The target is a RelE/ParE family toxin from a type II toxin-antitoxin system of Pseudomonadota. The site is a mostly helical surface mixing hydrophobic and charged side chains, and the binder is a nanobody.

Target sequence: MSVFKTKLFHDWQKKEDIPDKSLCSAIDEMSRGLIDANLGGGLVKKRIARPGAGKSSGFRTLLATNKNDKWFFVYGFAKNDRDNIENQEIQALKKLAAVLLGMDVIAINKLLADKELKEICKYEK

Starting nanobody: QVQLQESGGGLVQAGGSLRLSCAVSGISISDTIGYWYRQAPGKQRELVAIILEFGITSYADSAKGRFTISRDNTKNTVYLQMDNLKPEDTAVYYCNALDAGGSYWGQGTQVTVSS

A model of the two together, with the target as the first chain:
């Protein structure tokens, strides 16, 4: 199983102080079928709990996934900042999902080397 | 301080073209989602075009095939090329950039399309 973040998602995640451990826990949940919404085109939504948050909490994340061995975090926002995502944004993110899920290993490795992607949730056996 | 400044609007005859520019300072547009919105008098603001990572773009139905969003990372500028303009495209056009720190808006540029 391979889990990635886009650069945009990584920068947002760092700004919001979300640890990679929270993202990896969400991947474990989603691999068991616990997703918050299936938006089609390989795009899924998952809520991440805000650590130590008061009444207003929760992050929404969007992922590109084949629901098997490939997971890409592509977008995130705090629920306080936005109620929802525009339809045109969803359509753009579905196009991004198609590109990411269609990449072979050579293309993925190039994006990792260029720091346009970052791999996380590497499991020890 | 983040600033977005639109330019390139004006008066144009139907069928004509305009290129809008959004000069950005204080953040790198390569690290953002770029948007163009427009608002006609008495109407709600509508999303016209999006540009995000890896050159992915999307358009409102009213803009498809006529408008092209692009950006130049070396000039830190987002563009909207508008071709085959129609009177119903008359509006104030706003650029918007979303990065990790928030959402930032320009003050708008007027586009007027005469019949």

Numbering is sequential along each chain. At the start, binder CDR2 lies along target Q88 to L96 and also reaches T6 to L8, while CDR1 and CDR3 meet target K7, L8, D11 and Y75. All structures and outcomes here are computed, and none is measured. Each variant is compared with the parent, the best design so far.

## Variant 1

I56L/L98F is predicted to be very harmful. In the parent, binder I56 rests on target A92, K95 and L96, and binder L98 on target Y75. The variant cannot be placed reliably, so contacts cannot show whether the altered branching or the added ring is responsible.

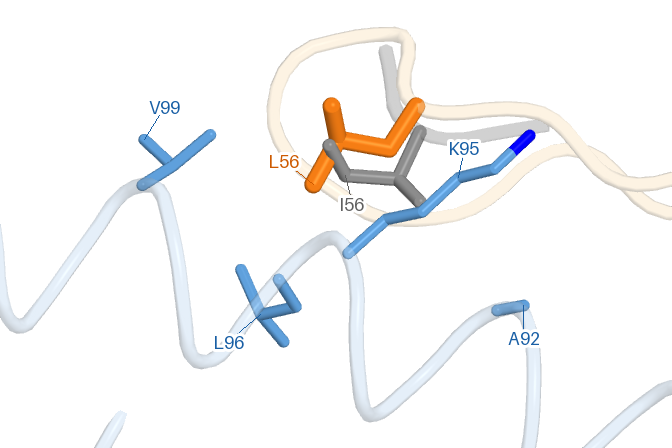
Binder I56L, old side chain gray and new orange, beside target A92, K95, L96 and V99 in blue. Dashes in these pictures mark polar contacts in a single prediction; the text counts only contacts that most of the models share.

## Variant 2

D31I/I56V gives a better predicted binder and becomes the parent. In CDR1, position 31 trades a salt bridge with target K7 for packing against it, and sheds a negative charge near target D11. In CDR2, the smaller V56 keeps target K95 and L96 and exchanges A92 for V99. Binder F54 also gains target L100, and binder A100 gains target W12. Less repulsion or a closer fit could explain the gain, but neither swap is isolated.

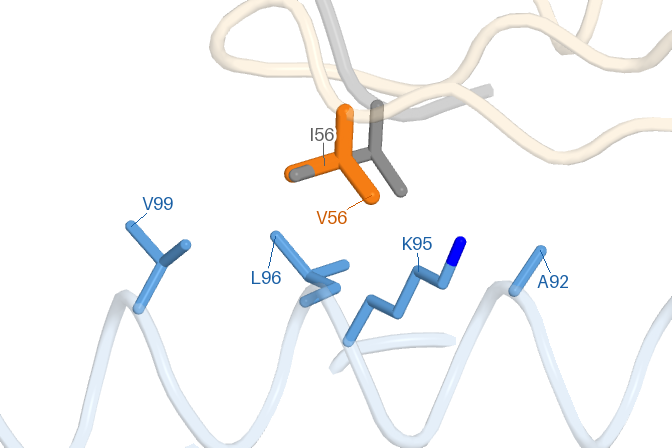
Binder I56V with target A92, K95, L96 and V99.

## Variant 3

T57M/A100D is predicted to weaken binding sharply. Binder T57 only grazes target K95 in the parent, while A100 in CDR3 sits against target D11, W12 and K15. An aspartate there plausibly repels D11, though the variant has no dependable pose to check.

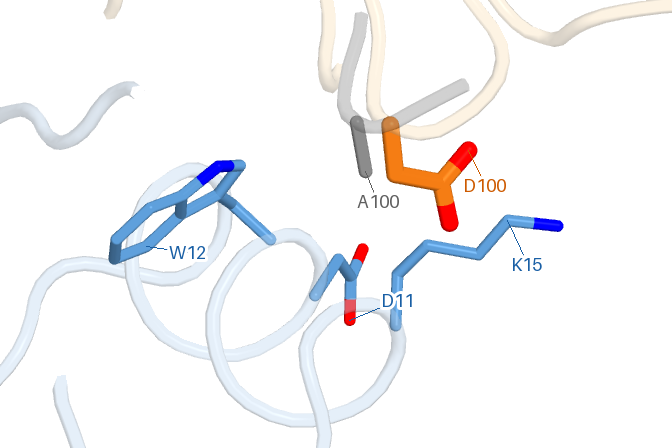
Binder A100D with target D11, W12 and K15.

## Variant 4

T57I/S58R makes a much poorer predicted binder. The parent's small S58 lies against target A92, where arginine may be too bulky or too near the positive charge of target K95. The binding geometry is uncertain, and T57I may share the blame.

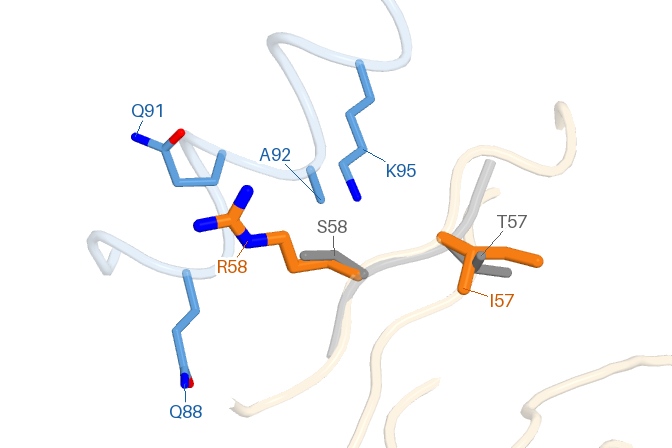
Binder T57I/S58R laid onto the parent's pose, with target Q88, Q91, A92 and K95.

## Variant 5

The CDR2 pair I50P/L52V is predicted to be strongly harmful. Position 50 loses target Q88, E89 and A92 and merely brushes K95, while position 52 keeps target L96 but loses A92 and L93. Both shorter residues appear to leave the helix poorly covered, and proline may also distort the binder's backbone.

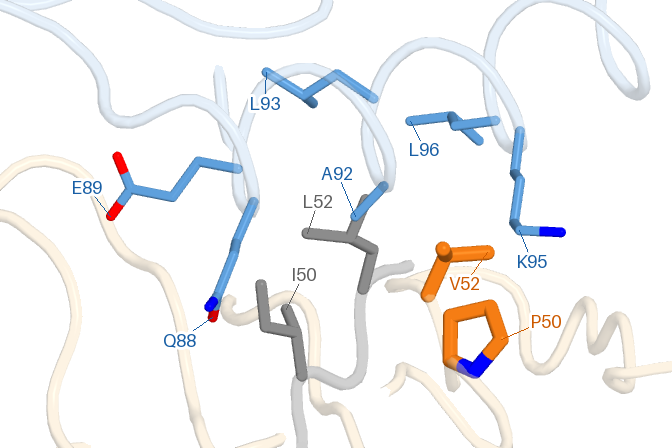
Binder I50P/L52V with target Q88, E89, A92, L93, K95 and L96.

## Variant 6

S58N is predicted to strengthen binding and is carried forward. Asparagine keeps serine's contact with target A92 and adds hydrogen bonds to target K95 and the Q88 backbone. Its amide reaches farther than a hydroxyl and offers separate donor and acceptor groups, which probably suits this polar edge of the helix.

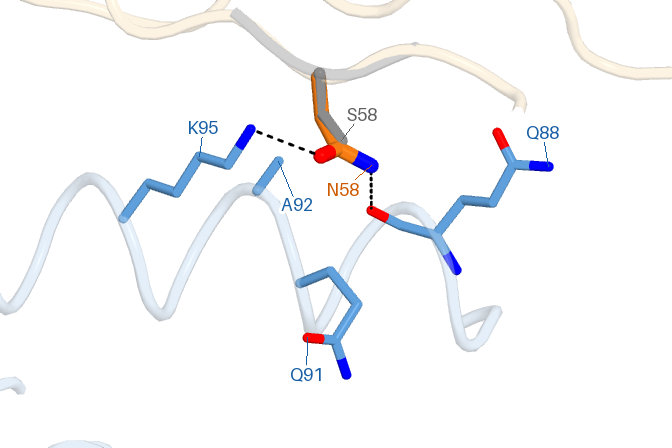
Binder S58N with target Q88, Q91, A92 and K95.

## Variant 7

I31Y/L98Q is predicted to be helpful, and both swaps join the parent. Binder Y31 leans on target K7 as isoleucine does. In CDR3, Q98 retains the packing against target Y75 and adds a hydrogen bond that leucine cannot make. That bond is a plausible contributor, but the swaps come together and other contacts shift, including a new backbone hydrogen bond from binder L47 to target Q88.

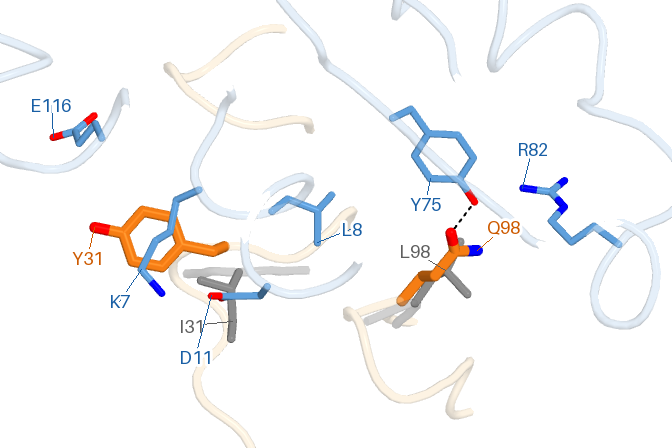
Binder I31Y/L98Q with target K7, L8, D11, Y75, R82 and E116.

## Variant 8

With E53Y/F54Y, predicted binding weakens greatly. Binder E53 hydrogen-bonds to target T6 and the backbone of K7 and L8, and tyrosine keeps only the L8 bond. Binder Y54 gains a bond to the target E116 backbone but loses T6 and L117. Removing a carboxylate suited to the start of a helix may be costly, as may putting a hydroxyl among leucines.

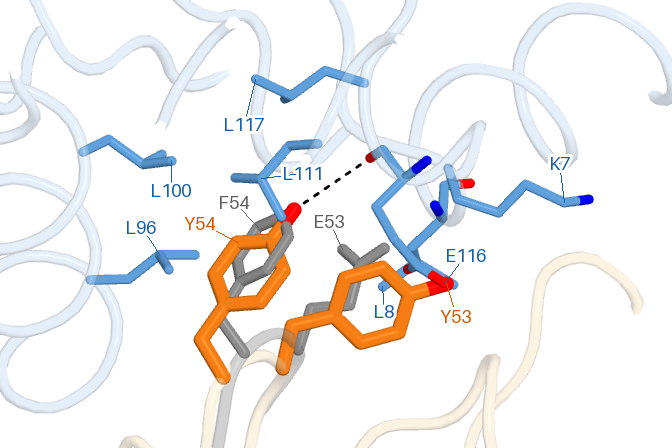
Binder E53Y/F54Y with target K7, L8, L96, L100, L111, E116 and L117.

## Variant 9

I50Y/F54W is a far poorer predicted binder. The parent's I50 meets target E89 and A92, and its F54 nestles among target L96, L100, L111 and L117. Larger aromatics may overfill these spaces, although no reliable complex emerges to confirm it.

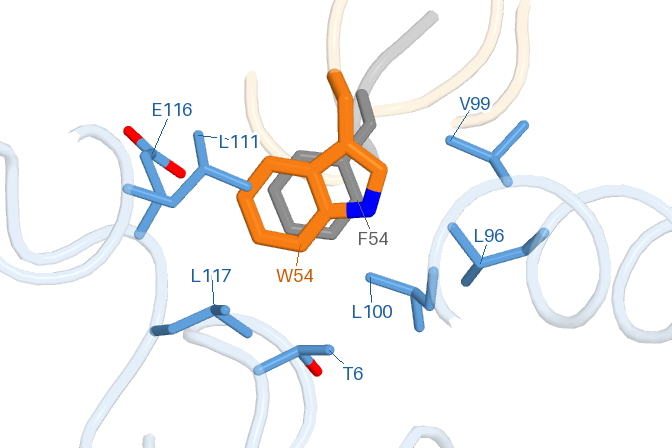
Binder F54W with target T6, L96, V99, L100, L111, E116 and L117.

## Variant 10

Y59K/G101R is predicted to be harmful. Position 59 in CDR2 loses its faint contact with target Q88, and R101 in CDR3 only skims target K15, as glycine does. The binder T57 backbone also loses its hydrogen bond to target K95. The added positive charges find no partner and may be unwelcome near these lysines.

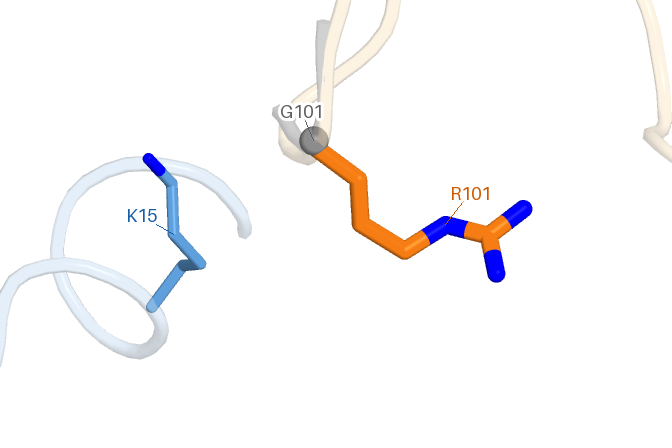
Binder G101R with target K15.

## Variant 11

L52N is predicted to weaken binding. Leucine covers target A92, L93 and L96, whereas asparagine hardly reaches L96. Neighbouring binder E53 also loses its hydrogen bonds to target T6, K7 and L8, suggesting that hydrophobic packing at 52 helps hold the loop in place.

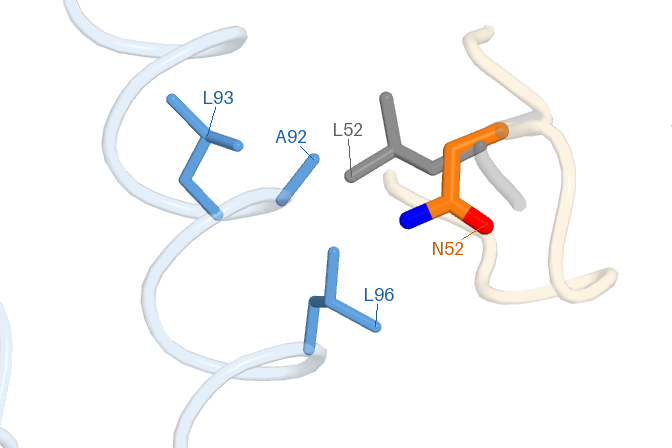
Binder L52N with target A92, L93 and L96.

## Variant 12

The CDR1 swaps Y31L/I33L yield a much poorer predicted binder. Position 31 still touches target K7, and 33 still touches target L8 and Y75, so local contacts do not explain the drop. CDR2 loses a bond to the target K7 backbone and packing with L117 and V99, perhaps reflecting a shift in seating.

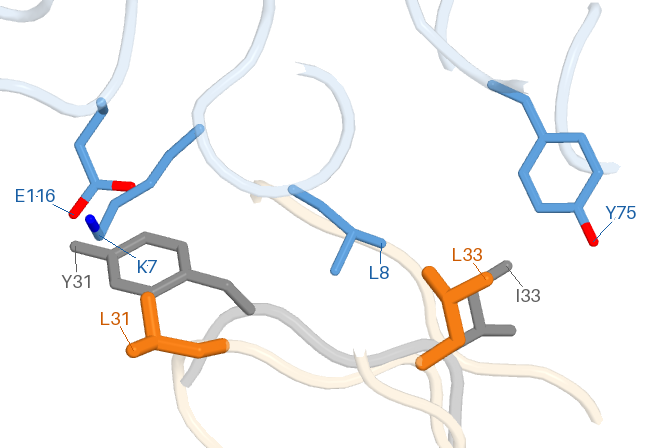
Binder Y31L/I33L with target K7, L8, Y75 and E116.

## Variant 13

Y31W/I33L is predicted to be very harmful. Binder W31 keeps target K7 and adds E116, while binder L33 keeps target L8 and Y75, leaving the result unexplained by contacts. Sharing I33L with the previous variant casts suspicion on that swap, but it is never tested alone.

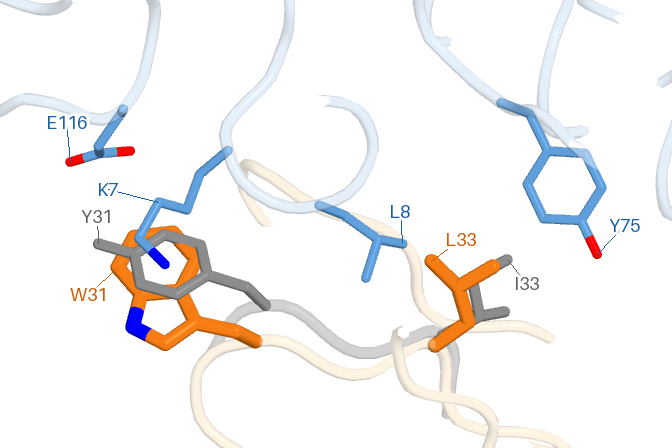
Binder Y31W/I33L with target K7, L8, Y75 and E116.

## Variant 14

G101F is predicted to be harmless but no improvement, so the parent stays. The ring turns a glancing contact with target K15 into packing, while binder F54 loses target L117 and binder V56 loses target V99. These changes may roughly cancel.

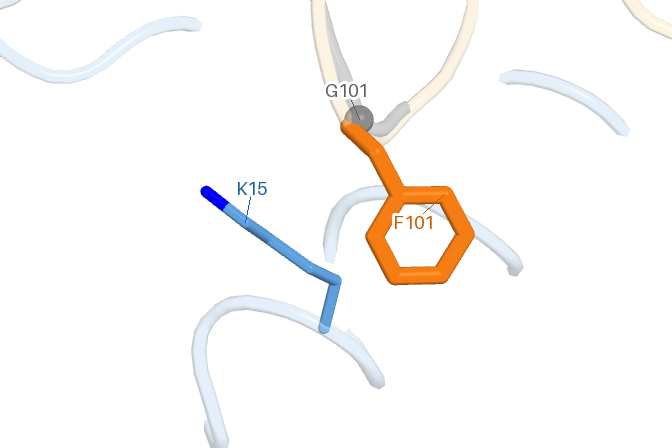
Binder G101F with target K15.

## Variant 15

Q98F produces a poorer predicted binder. Phenylalanine still lies against target Y75 but cannot supply glutamine's hydrogen bond, and CDR2 slips off target L117 and V99. This single swap supports the idea that Y75 favors a polar partner.

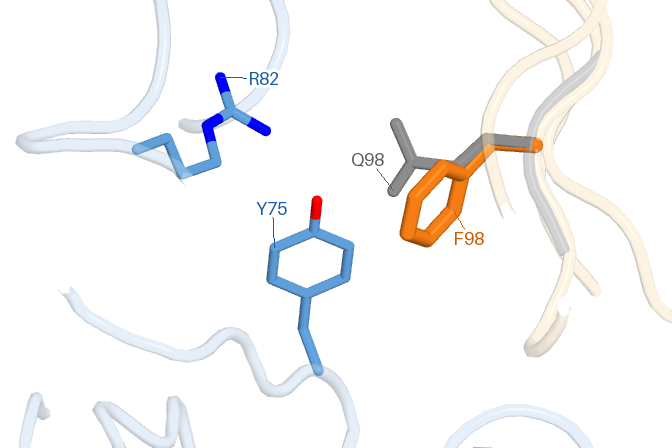
Binder Q98F with target Y75 and R82.

## Variant 16

Y31W/A100D is predicted to weaken binding severely. Binder W31 again adds target E116 to K7. Binder D100 exchanges target W12 for K15 and stays against D11, where like charges may repel. Each swap has appeared in another poor pair, so their effects remain entangled.

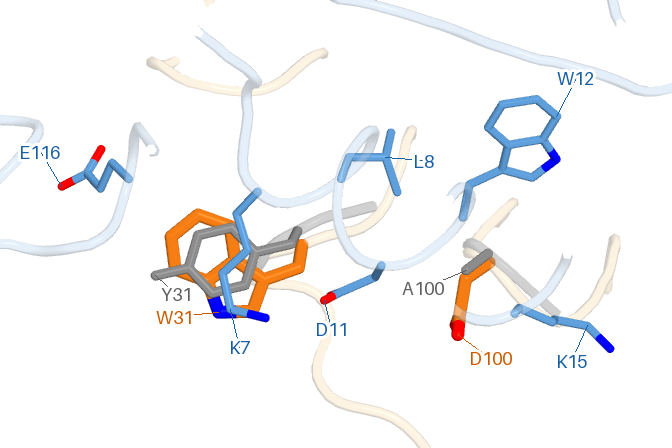
Binder Y31W/A100D with target K7, L8, D11, W12, K15 and E116.

## Variant 17

I50V is predicted to be harmful. Isoleucine presses on target E89 and A92, whereas valine, one carbon smaller, only grazes Q88 and A92. Binder V56 also loses target V99. Valine seems too short to fill the space against the helix.

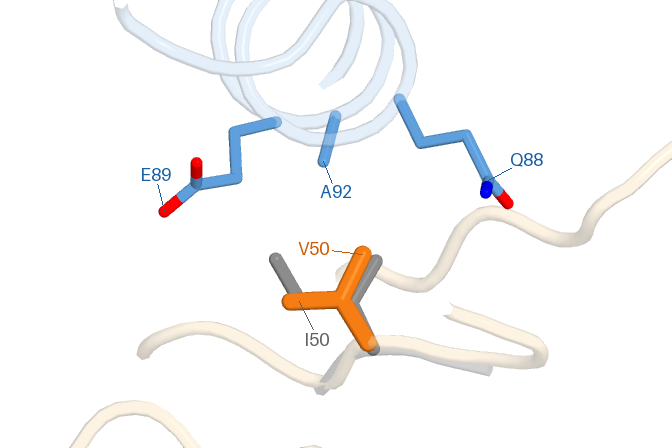
Binder I50V with target Q88, E89 and A92.

## The resulting design

The best design is variant 7, carrying D31Y/I56V/S58N/L98Q relative to the start. It is a far better predicted binder than the starting nanobody, with a confidently modelled interface.

Final nanobody: QVQLQESGGGLVQAGGSLRLSCAVSGISISYTIGYWYRQAPGKQRELVAIILEFGVTNYADSAKGRFTISRDNTKNTVYLQMDNLKPEDTAVYYCNAQDAGGSYWGQGTQVTVSS

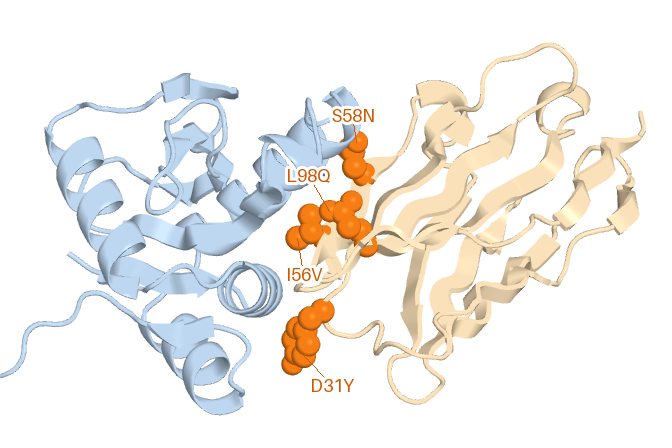
The final complex, target pale blue and binder pale orange, with side chains that differ from the start as orange spheres.

## What the target wants

The predictions favor a closely fitted hydrophobic CDR2: binder I50 and L52 on the helix around target A92, binder F54 among the target's leucines, and binder V56 beside target V99. Around this core they favor hydrogen bonds, from binder E53 to target T6 through L8, binder N58 to target Q88 and K95, and binder Q98 to target Y75. Binder Y35 bonds to target E89 but is never varied. The preferred design also has tyrosine at 31, isoleucine at 33 and alanine at 100, though that evidence comes from paired swaps.

Single swaps argue against shortening binder I50, making L52 polar or replacing the Q98 amide with a nonpolar ring. Paired swaps warn, less certainly, against larger aromatics at binder positions 50, 53 and 54, leucine at 33, arginine at 58, and negative charge next to target D11.